# Minibinder mutations against a pyridoxamine 5'-phosphate oxidase N-terminal domain-containing protein

The target was a pyridoxamine 5'-phosphate oxidase N-terminal domain-containing protein from the Microgenomates group.

Target sequence: MIKITDQQKRLIEEKAIALATADLNSTPNVVGVACCKVVDDNKILITDNYMNKTRKNLLENKKIAIAVWSRDEKEGYQFKGMAEYLKSGEWKKMVDSDPDNEGLSHKAAVLITVEEIWDLVSPKLLAAK

Starting binder sequence: HRHRRRRRYRNLRYRRYRYRGYNVYEFRFDDDDTVLVIVVSEEGEIIGIGDPESIFKKGVKNPEKLEALLFQRQDLDPENLEAIREIIR

The predicted pose of the binder on its target:
């Protein structure tokens, strides 16, 4: 059972994250994400503000990975899972109303269902579906 | 005065306005819903991305978050990125 901890949630919501995607030919793309929230035990909500290559990947390949870390706090986590790219509905409304997205493009919600959590400081599997 | 040759930007429209001594550029792209707003100081430094009123009301929250937005912006088409660079300079 996947459960994102409060410590992991704090890091995800306070730090910039790296989001990795790939097309169906396994060509990877990595972008920075500023607007990221933990919205359930196993769900992370990302805002698409300026994605282009990343959006194209997500529309054909739902597999993603996220890394977040802090050198000062000696913490780091990797999340793997499946993404839904949503241009309407309740998650899109949440993204649109989030104060952190005020003045940004907030074109879509990217809802991630987390399947694996890895500790990057002492590399080990913390959780799996 | 000689005329500069400028590349035409078919898929990008923009406007520039002043806000509290800053230049604000609002870019719109014909082939997607993206609206990119960049706030630039008189010295040419990008100080924020997003609505200028929101940026100044909130202040600078987290420099790392601004960097992430700048990096995500690089996910745009290279042609559009070059046009943005030329327009802001």
């Amino acid at each position: 059972m996947i459960k994102i901890t409060d410590q992991q949630k704090r890091l995800i919501e306070e730090k910039a994250i790296a989001l990795a995607t790939a097309d169906l030919n396994s060509t990877p793309n990595v972008v920075g994400v500023a607007c990221c929230k933990v919205v359930d035990d196993n769900k992370i909500l990302i805002t698409d503000n300026y994605m282009n290559k990343t959006r194209k990947n997500l529309l054909e390949n739902k597999k993603i990975a996220i890394a977040v870390w802090s050198r000062d706090e000696k913490e780091g986590y990797q999340f793997k899972g499946m993404a839904e790219y949503l241009k309407s509905g309740e998650w899109k409304k949440m993204v649109d109303s989030d104060p952190d997205n005020e003045g940004l493009s907030h074109k879509a919600a990217v809802l991630i269902t987390v399947e694996e959590i890895w500790d990057l400081v002492s590399p080990k599997l913390l959780a799996a579906k | 005065h000689r005329h500069r040759r400028r590349r035409r930007y078919r898929n990008l429209r923009y406007r520039r306005y002043r806000y509290r001594g800053y230049n604000v550029y609002e870019f719109r792209f014909d082939d997607d819903d993206t609206v990119l707003v960049i706030v630039v100081s008189e010295e040419g430094e990008i100080i924020g991305i997003g609505d200028p009123e929101s940026i100044f009301k909130k202040g600078v929250k987290n420099p790392e978050k601004l960097e992430a937005l700048l990096f995500q912006r690089q996910d745009l088409d290279p042609e559009n990125l070059e046009a943005i660079r030329e327009i802001i300079r």

Every structure and every effect on binding described here was computed, not measured.

## K65R, A68V and D75V

The first candidate changed three residues in the binder's second helix. K65 had hydrogen-bonded to the backbone of target E13 and A34, and A68 had rested against target G32, V33 and A34. D75 had hydrogen-bonded to target N29, T54 and the backbone from N52 to T54.

The candidate ranked far worse, and the starting design remained the running best. No reliable binding pose emerged. Valine cannot make aspartate's side-chain hydrogen bonds, a plausible cause, but the three mutations could not be judged separately.

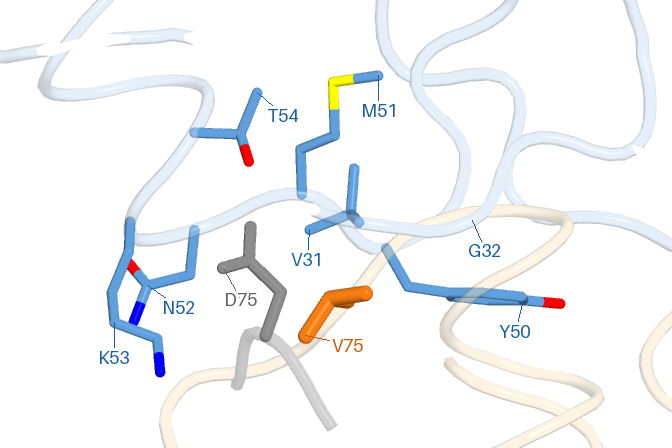
D75V laid onto the earlier design's pose, with the old side chain gray, the new one orange, and target V31, G32 and Y50 to T54 blue. Throughout, dashed lines are the polar contacts of just the one model drawn; the text counts only contacts that most of the models share.

## V60Q

V60, in the binder's first helix, had no consistent contact with the target. With glutamine there, the design was predicted to bind better, and V60Q entered the running best.

Q60 also stayed off the target. Elsewhere, binder K58 gained a hydrogen bond to the backbone of target E102, and binder L69 gained a backbone hydrogen bond to target Y50, while binder Q72 lost its bond to Y50. Any benefit was probably indirect, perhaps through how the helices settled.

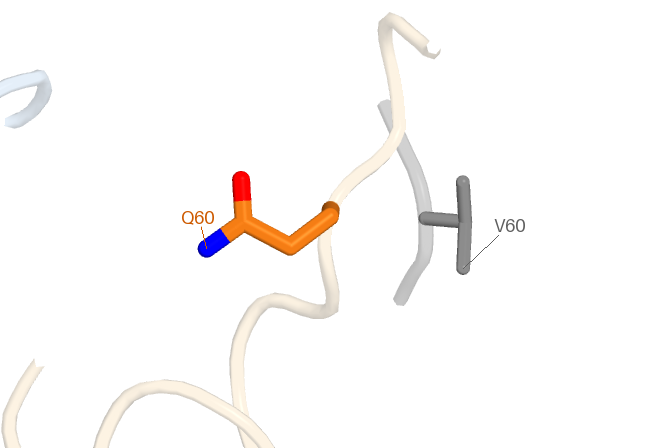
V60Q, with no target residue near enough to draw.

## D75S

Serine replaced binder D75, which had nestled against target V31 and N52 to T54 and hydrogen-bonded to N29, T54 and the nearby backbone. The modelled interface deteriorated sharply, and the mutation was dropped.

S75 held no lasting contact, and binder K58, N62 and L69 also lost hydrogen bonds, though a few formed elsewhere. Serine is polar but short and uncharged, so it probably could not replace a carboxylate that accepts hydrogen bonds from several directions.

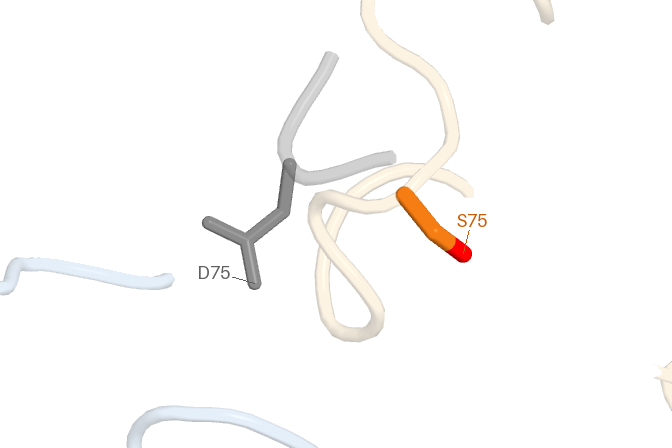
D75S, with the old binder laid onto the new pose and no target residue within drawing range.

## Q74E

Binder Q74, in the second helix, had made a backbone hydrogen bond to target K53. Changing it to glutamate gave a poorer predicted binder, which was set aside.

E74 only grazed K53, and the hydrogen bonds from binder K58 to target E102 and from binder L69 to target Y50 disappeared. An acid near a lysine might seem attractive, but no salt bridge formed. An extra negative charge beside binder D75 may have unsettled the end of the helix.

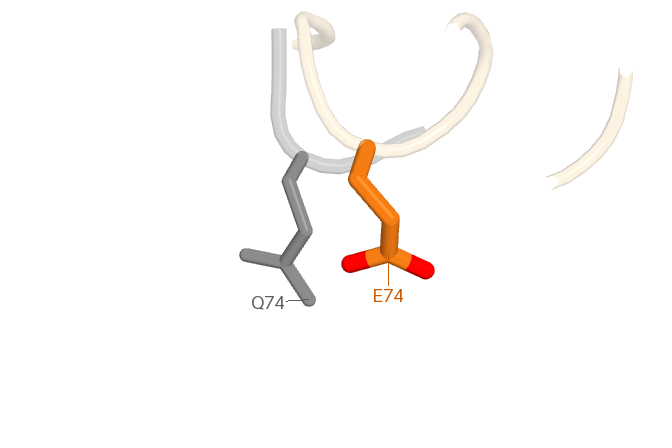
Q74E, with no target residue close enough to show.

## R73L

This candidate put leucine in place of R73, a second-helix binder residue that had only brushed target Y50. It ranked better and became the running best, carrying V60Q and R73L.

L73 packed against Y50, whose aromatic ring probably suited a compact hydrophobic neighbor better than a long, charged one. Binder Q72 regained its hydrogen bond to the Y50 backbone and binder K58 formed a salt bridge with target E102, although binder D51 let go of target G103.

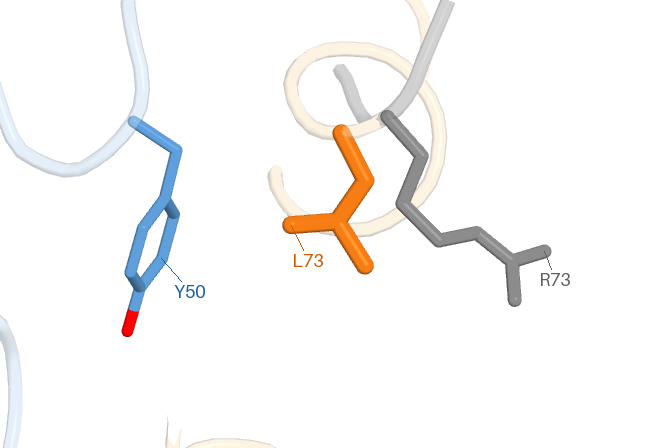
R73L beside target Y50.

## I55A

Binder I55, in the first helix, had made no regular contact with the target. Trimming it to alanine left predicted binding about the same, so the running best stood.

A55 made no contact either. Nearby, binder K58 traded its salt bridge with target E102 for hydrogen bonds to the backbone of D100 and E102. The isoleucine's bulk appeared dispensable.

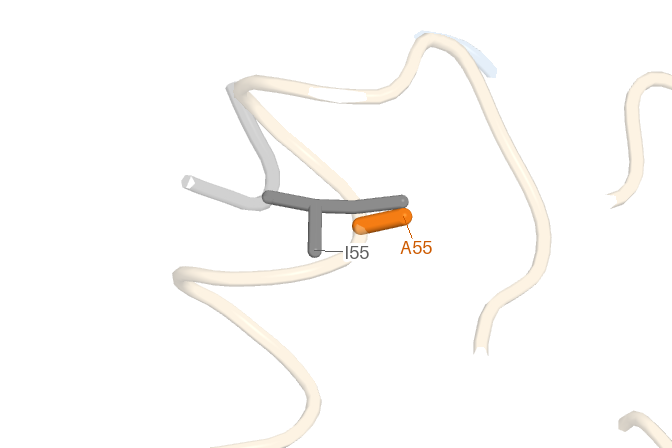
I55A, with no target residue near enough to appear.

## D75N

Binder D75, still hydrogen-bonded to target N29, T54 and the N52 to T54 backbone, was changed to asparagine. This was predicted to diminish binding greatly and was not kept.

N75 merely skimmed target V31 and N52, and binder I49 and L76 came away from target Y50. Asparagine is nearly the same size as aspartate, but it lacks the charge and swaps an acceptor oxygen for a donor group. Taken with the serine result, this suggested that the site needed the carboxylate itself.

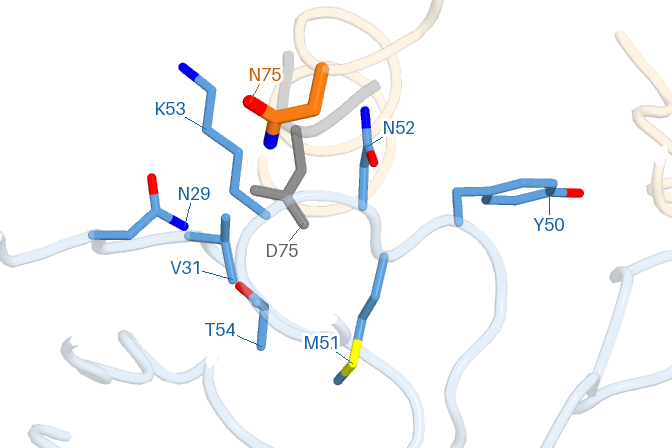
D75N with target N29, V31 and Y50 to T54.

## S54R

Arginine was introduced at S54 in the binder's first helix, where serine had lightly touched target E102. The candidate ranked level with the running best and was not adopted.

R54 lay against E102 and formed a salt bridge with it, but binder K58 lost its own bridge to that glutamate. The new ion pair seemed to replace the old one with no net gain.

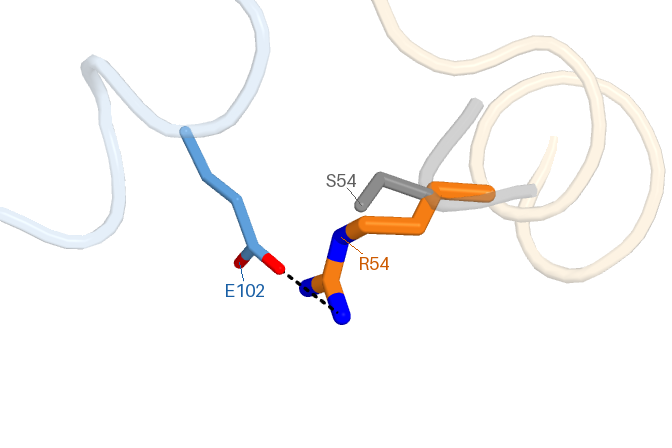
S54R next to target E102.

## Q72L

In the binder's second helix, Q72 had leaned on target Y50 and hydrogen-bonded to the backbone of G32 and Y50. With leucine in its place, the design was predicted to bind worse, and glutamine stayed.

L72 packed against target V31 and Y50, but its side chain could not bond to their surrounding backbone. Binder L69 also lost its packing against target Y50 and L104. Hydrophobic contact apparently did not repay the loss of an amide that satisfied the target's backbone.

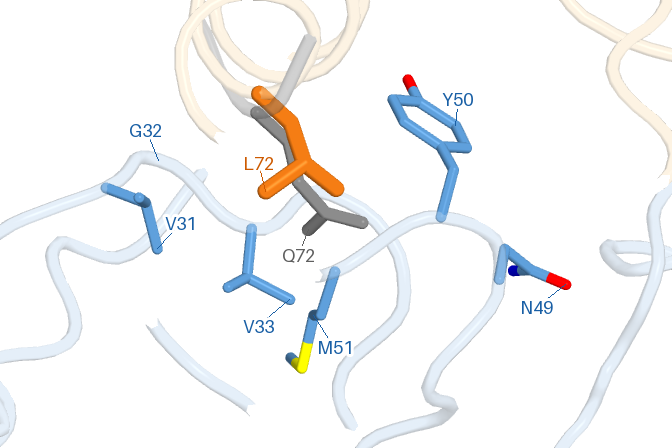
Q72L among target V31 to V33 and N49 to M51.

## K65N

Binder K65 had stretched along target E14, K15 and A34, hydrogen-bonding to the backbone of E13 and A34. Asparagine at this position ranked worse, leaving the running best unchanged.

N65 retained only the packing against A34, and binder L69 lost contact with that residue. The shorter, neutral side chain probably could not reach the backbone carbonyls that had held lysine's amino group.

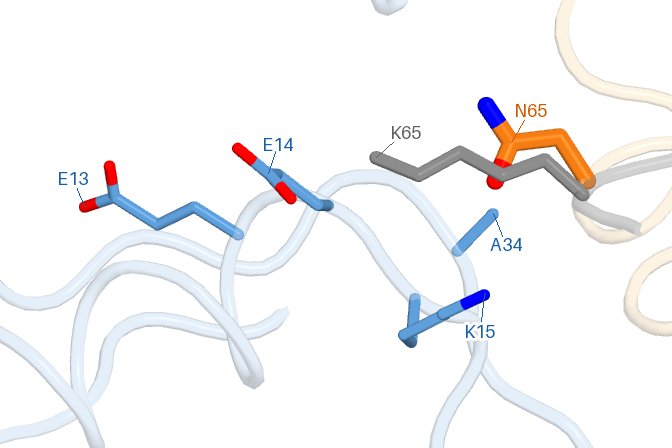
K65N with target E13, E14, K15 and A34.

## I49L, L73F and L76Y

These mutations changed three binder residues that had all packed against target Y50: I49 in a strand, L73 in the second helix and L76 in the loop after it. The result was a much poorer predicted binder, and none was carried forward.

L49 still met Y50, but F73 had no stable target contact and Y76 lay against target N52 instead. The aromatic rings may have been too bulky for the cluster around Y50, though no single mutation could be blamed.

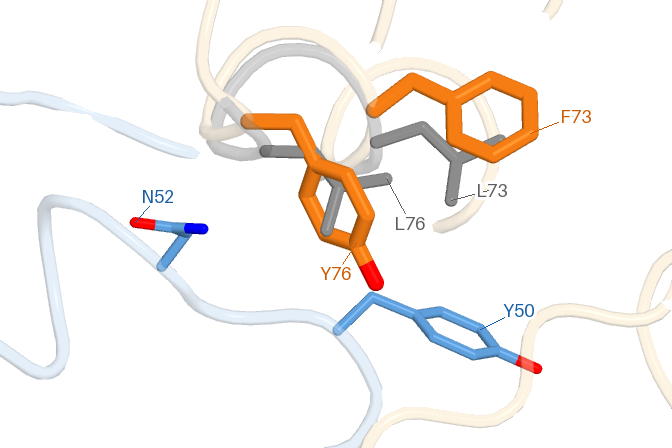
L76Y and L73F with target Y50 and N52.

## N23D, K58R and G59A

Binder N23, in a strand, and G59, in the first helix, had both been clear of the target, while K58 had formed a salt bridge with target E102. Mutating all three made little difference to the modelled interface, and the running best was retained.

D23 and A59 remained out of contact. R58 hydrogen-bonded to the E102 backbone and packed against target L104, while binder D75 lost its packing against target N52. Gains and losses may have balanced.

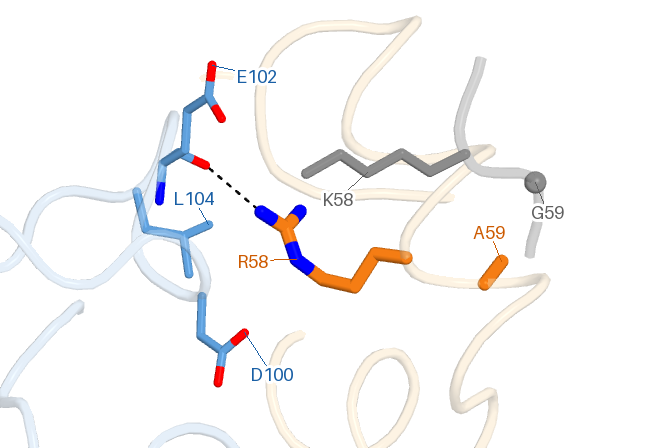
K58R and G59A near target D100, E102 and L104, with the old binder laid onto the new pose.

## S54A, A68I and L76Y

Before these mutations, binder S54 had grazed target E102, A68 had sat against target G32 and A34, and L76 had packed on target Y50. Together they were predicted to diminish binding and were discarded.

A54 met E102, I68 contacted target A16, V33 and A34, and Y76 touched Y50 and N52. Despite new bonds elsewhere, binder E64 lost its salt bridge to target K15, and binder K65 and V35 lost hydrogen bonds to target E13 and S105. Isoleucine may have propped the helix away from the target, but it was not tested alone.

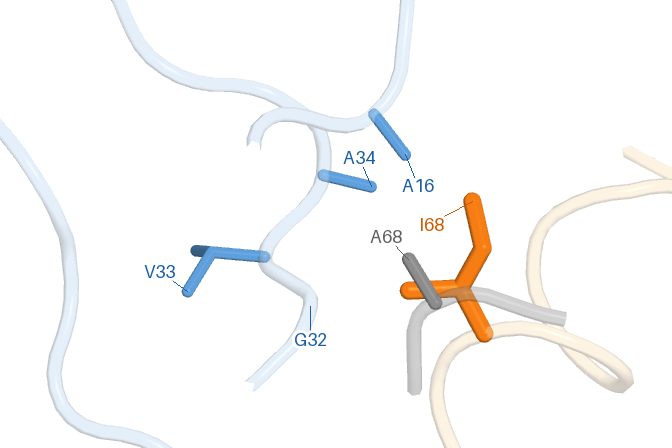
A68I with target A16, G32, V33 and A34.

## D32E

D32, in a binder loop, had formed a salt bridge with target K107. Lengthening it to glutamate produced a similar predicted binder, so the mutation went no further.

E32 packed against and hydrogen-bonded to target N52, keeping a backbone hydrogen bond with K107 in place of the bridge. The loop seemed able to exchange one polar partner for another at little cost.

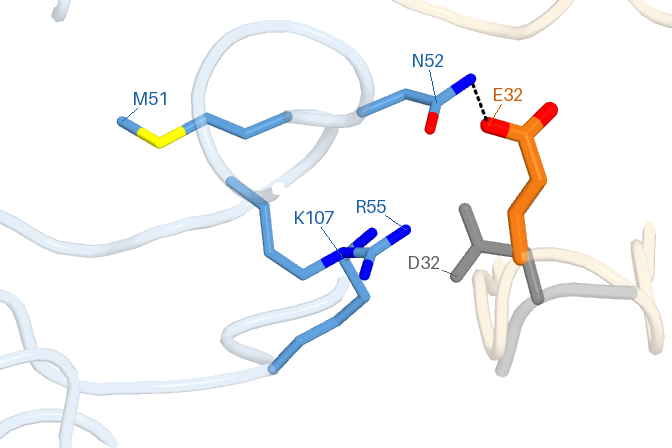
D32E with target M51, N52, R55 and K107.

## K65Q

Glutamine replaced binder K65, which had bonded to the backbone of target E13 and A34 and lain along E14 and K15. The modelled interface deteriorated, and lysine was kept.

Like asparagine, Q65 touched only A34. The longer amide restored neither hydrogen bond, suggesting that the site favored lysine's full reach, its positive charge, or both.

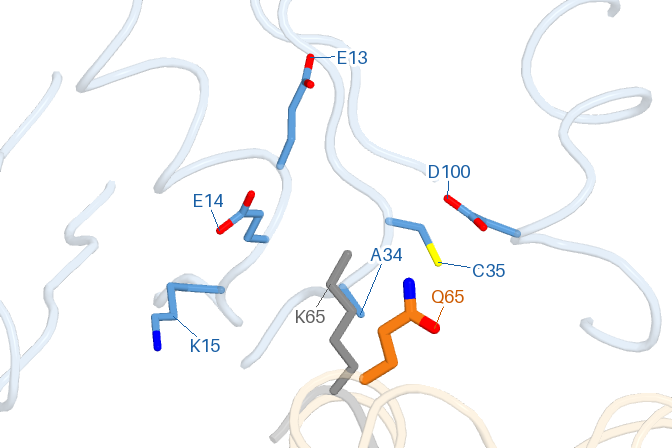
K65Q with target E13 to K15, A34, C35 and D100.

## S54A, I55A and K58R

This candidate combined three mutations in the binder's first helix. S54 had brushed target E102, I55 had been out of contact, and K58 had paired with the E102 carboxylate. The combination was predicted to boost binding, and all three joined the running best.

A54 packed against E102, while A55 stayed off the target. R58 hydrogen-bonded to the backbone of target D100 and E102 and rested on L104. The alanines may have steadied the helix or made room for arginine to engage this loop. Each mutation had appeared earlier without a gain, so none could take sole credit.

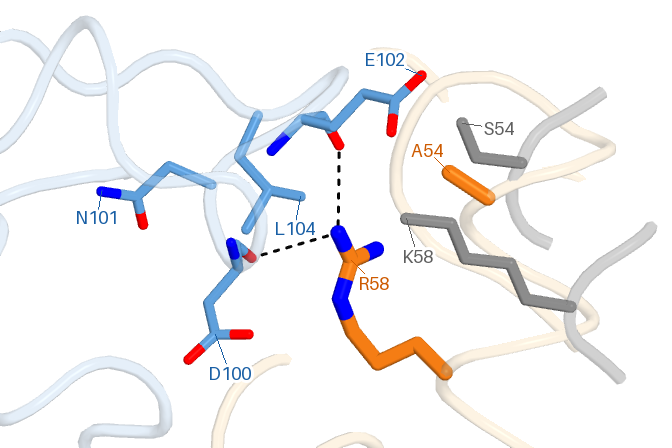
K58R and S54A with target D100, N101, E102 and L104, the old binder laid onto the new pose.

## D32S, F71Y and Q72N

In the running best, binder D32 had a salt bridge with target R55, F71 barely reached target G32, and Q72 hydrogen-bonded to the backbone of target G32, N49 and Y50. The candidate changing all three ranked worse and was not taken forward.

S32 lost touch with the target, Y71 remained marginal, and N72 kept only its contacts with Y50. Binder K65 and A68 also lost packing against target E14 and G32. Both the missing charge and the shortened amide could have contributed.

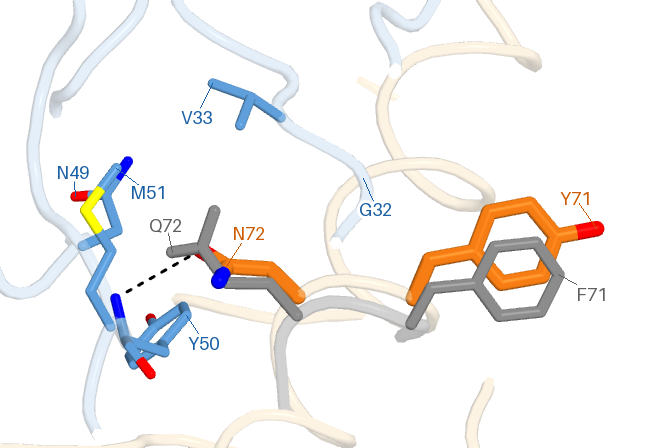
Q72N and F71Y with target G32, V33 and N49 to M51.

## The best design

The best design carried S54A, I55A, K58R, V60Q and R73L. It ranked far better than the start, and its interface was predicted with confidence.

Final binder sequence: HRHRRRRRYRNLRYRRYRYRGYNVYEFRFDDDDTVLVIVVSEEGEIIGIGDPEAAFKRGQKNPEKLEALLFQLQDLDPENLEAIREIIR

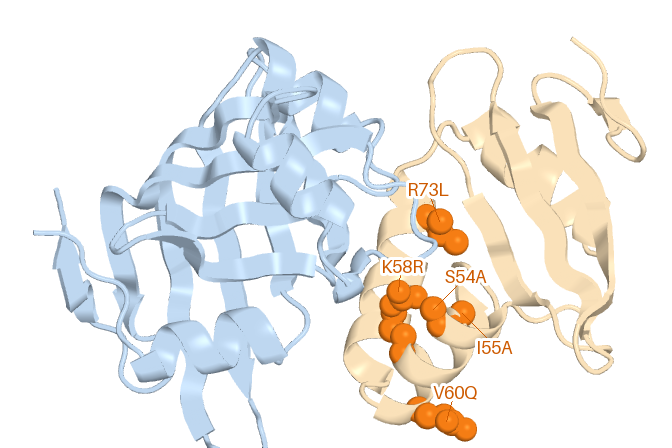
The final complex, with the target pale blue, the binder pale orange, and side chains that differ from the start as orange spheres.

## What the predictions favor

Above all, the predictions favored aspartate at binder position 75, facing target N29 and N52 to T54. Even asparagine was predicted to bind far worse. They also favored glutamine at 72 and lysine at 65, long polar side chains that reached the target's backbone. Leucine at 72 and neutral amides at 65 should be avoided, as should glutamate at 74.

Around target Y50, the preferred surface was aliphatic, made of binder L36, I49, L69, L73 and L76. Candidates with aromatics at 73 or 76, or with larger residues than alanine at 68, all ranked worse, although those mutations were only tried in combinations.

At the target's D100 to L104 loop, the favored arrangement was binder R58 together with A54 and A55, while an extra arginine at 54 brought no gain. Binder position 32 tolerated either acid, and glutamine at 60 helped without touching the target. Overall, the models favored preserving the hydrogen bonds to the target's backbone and adding modest hydrophobic packing around Y50.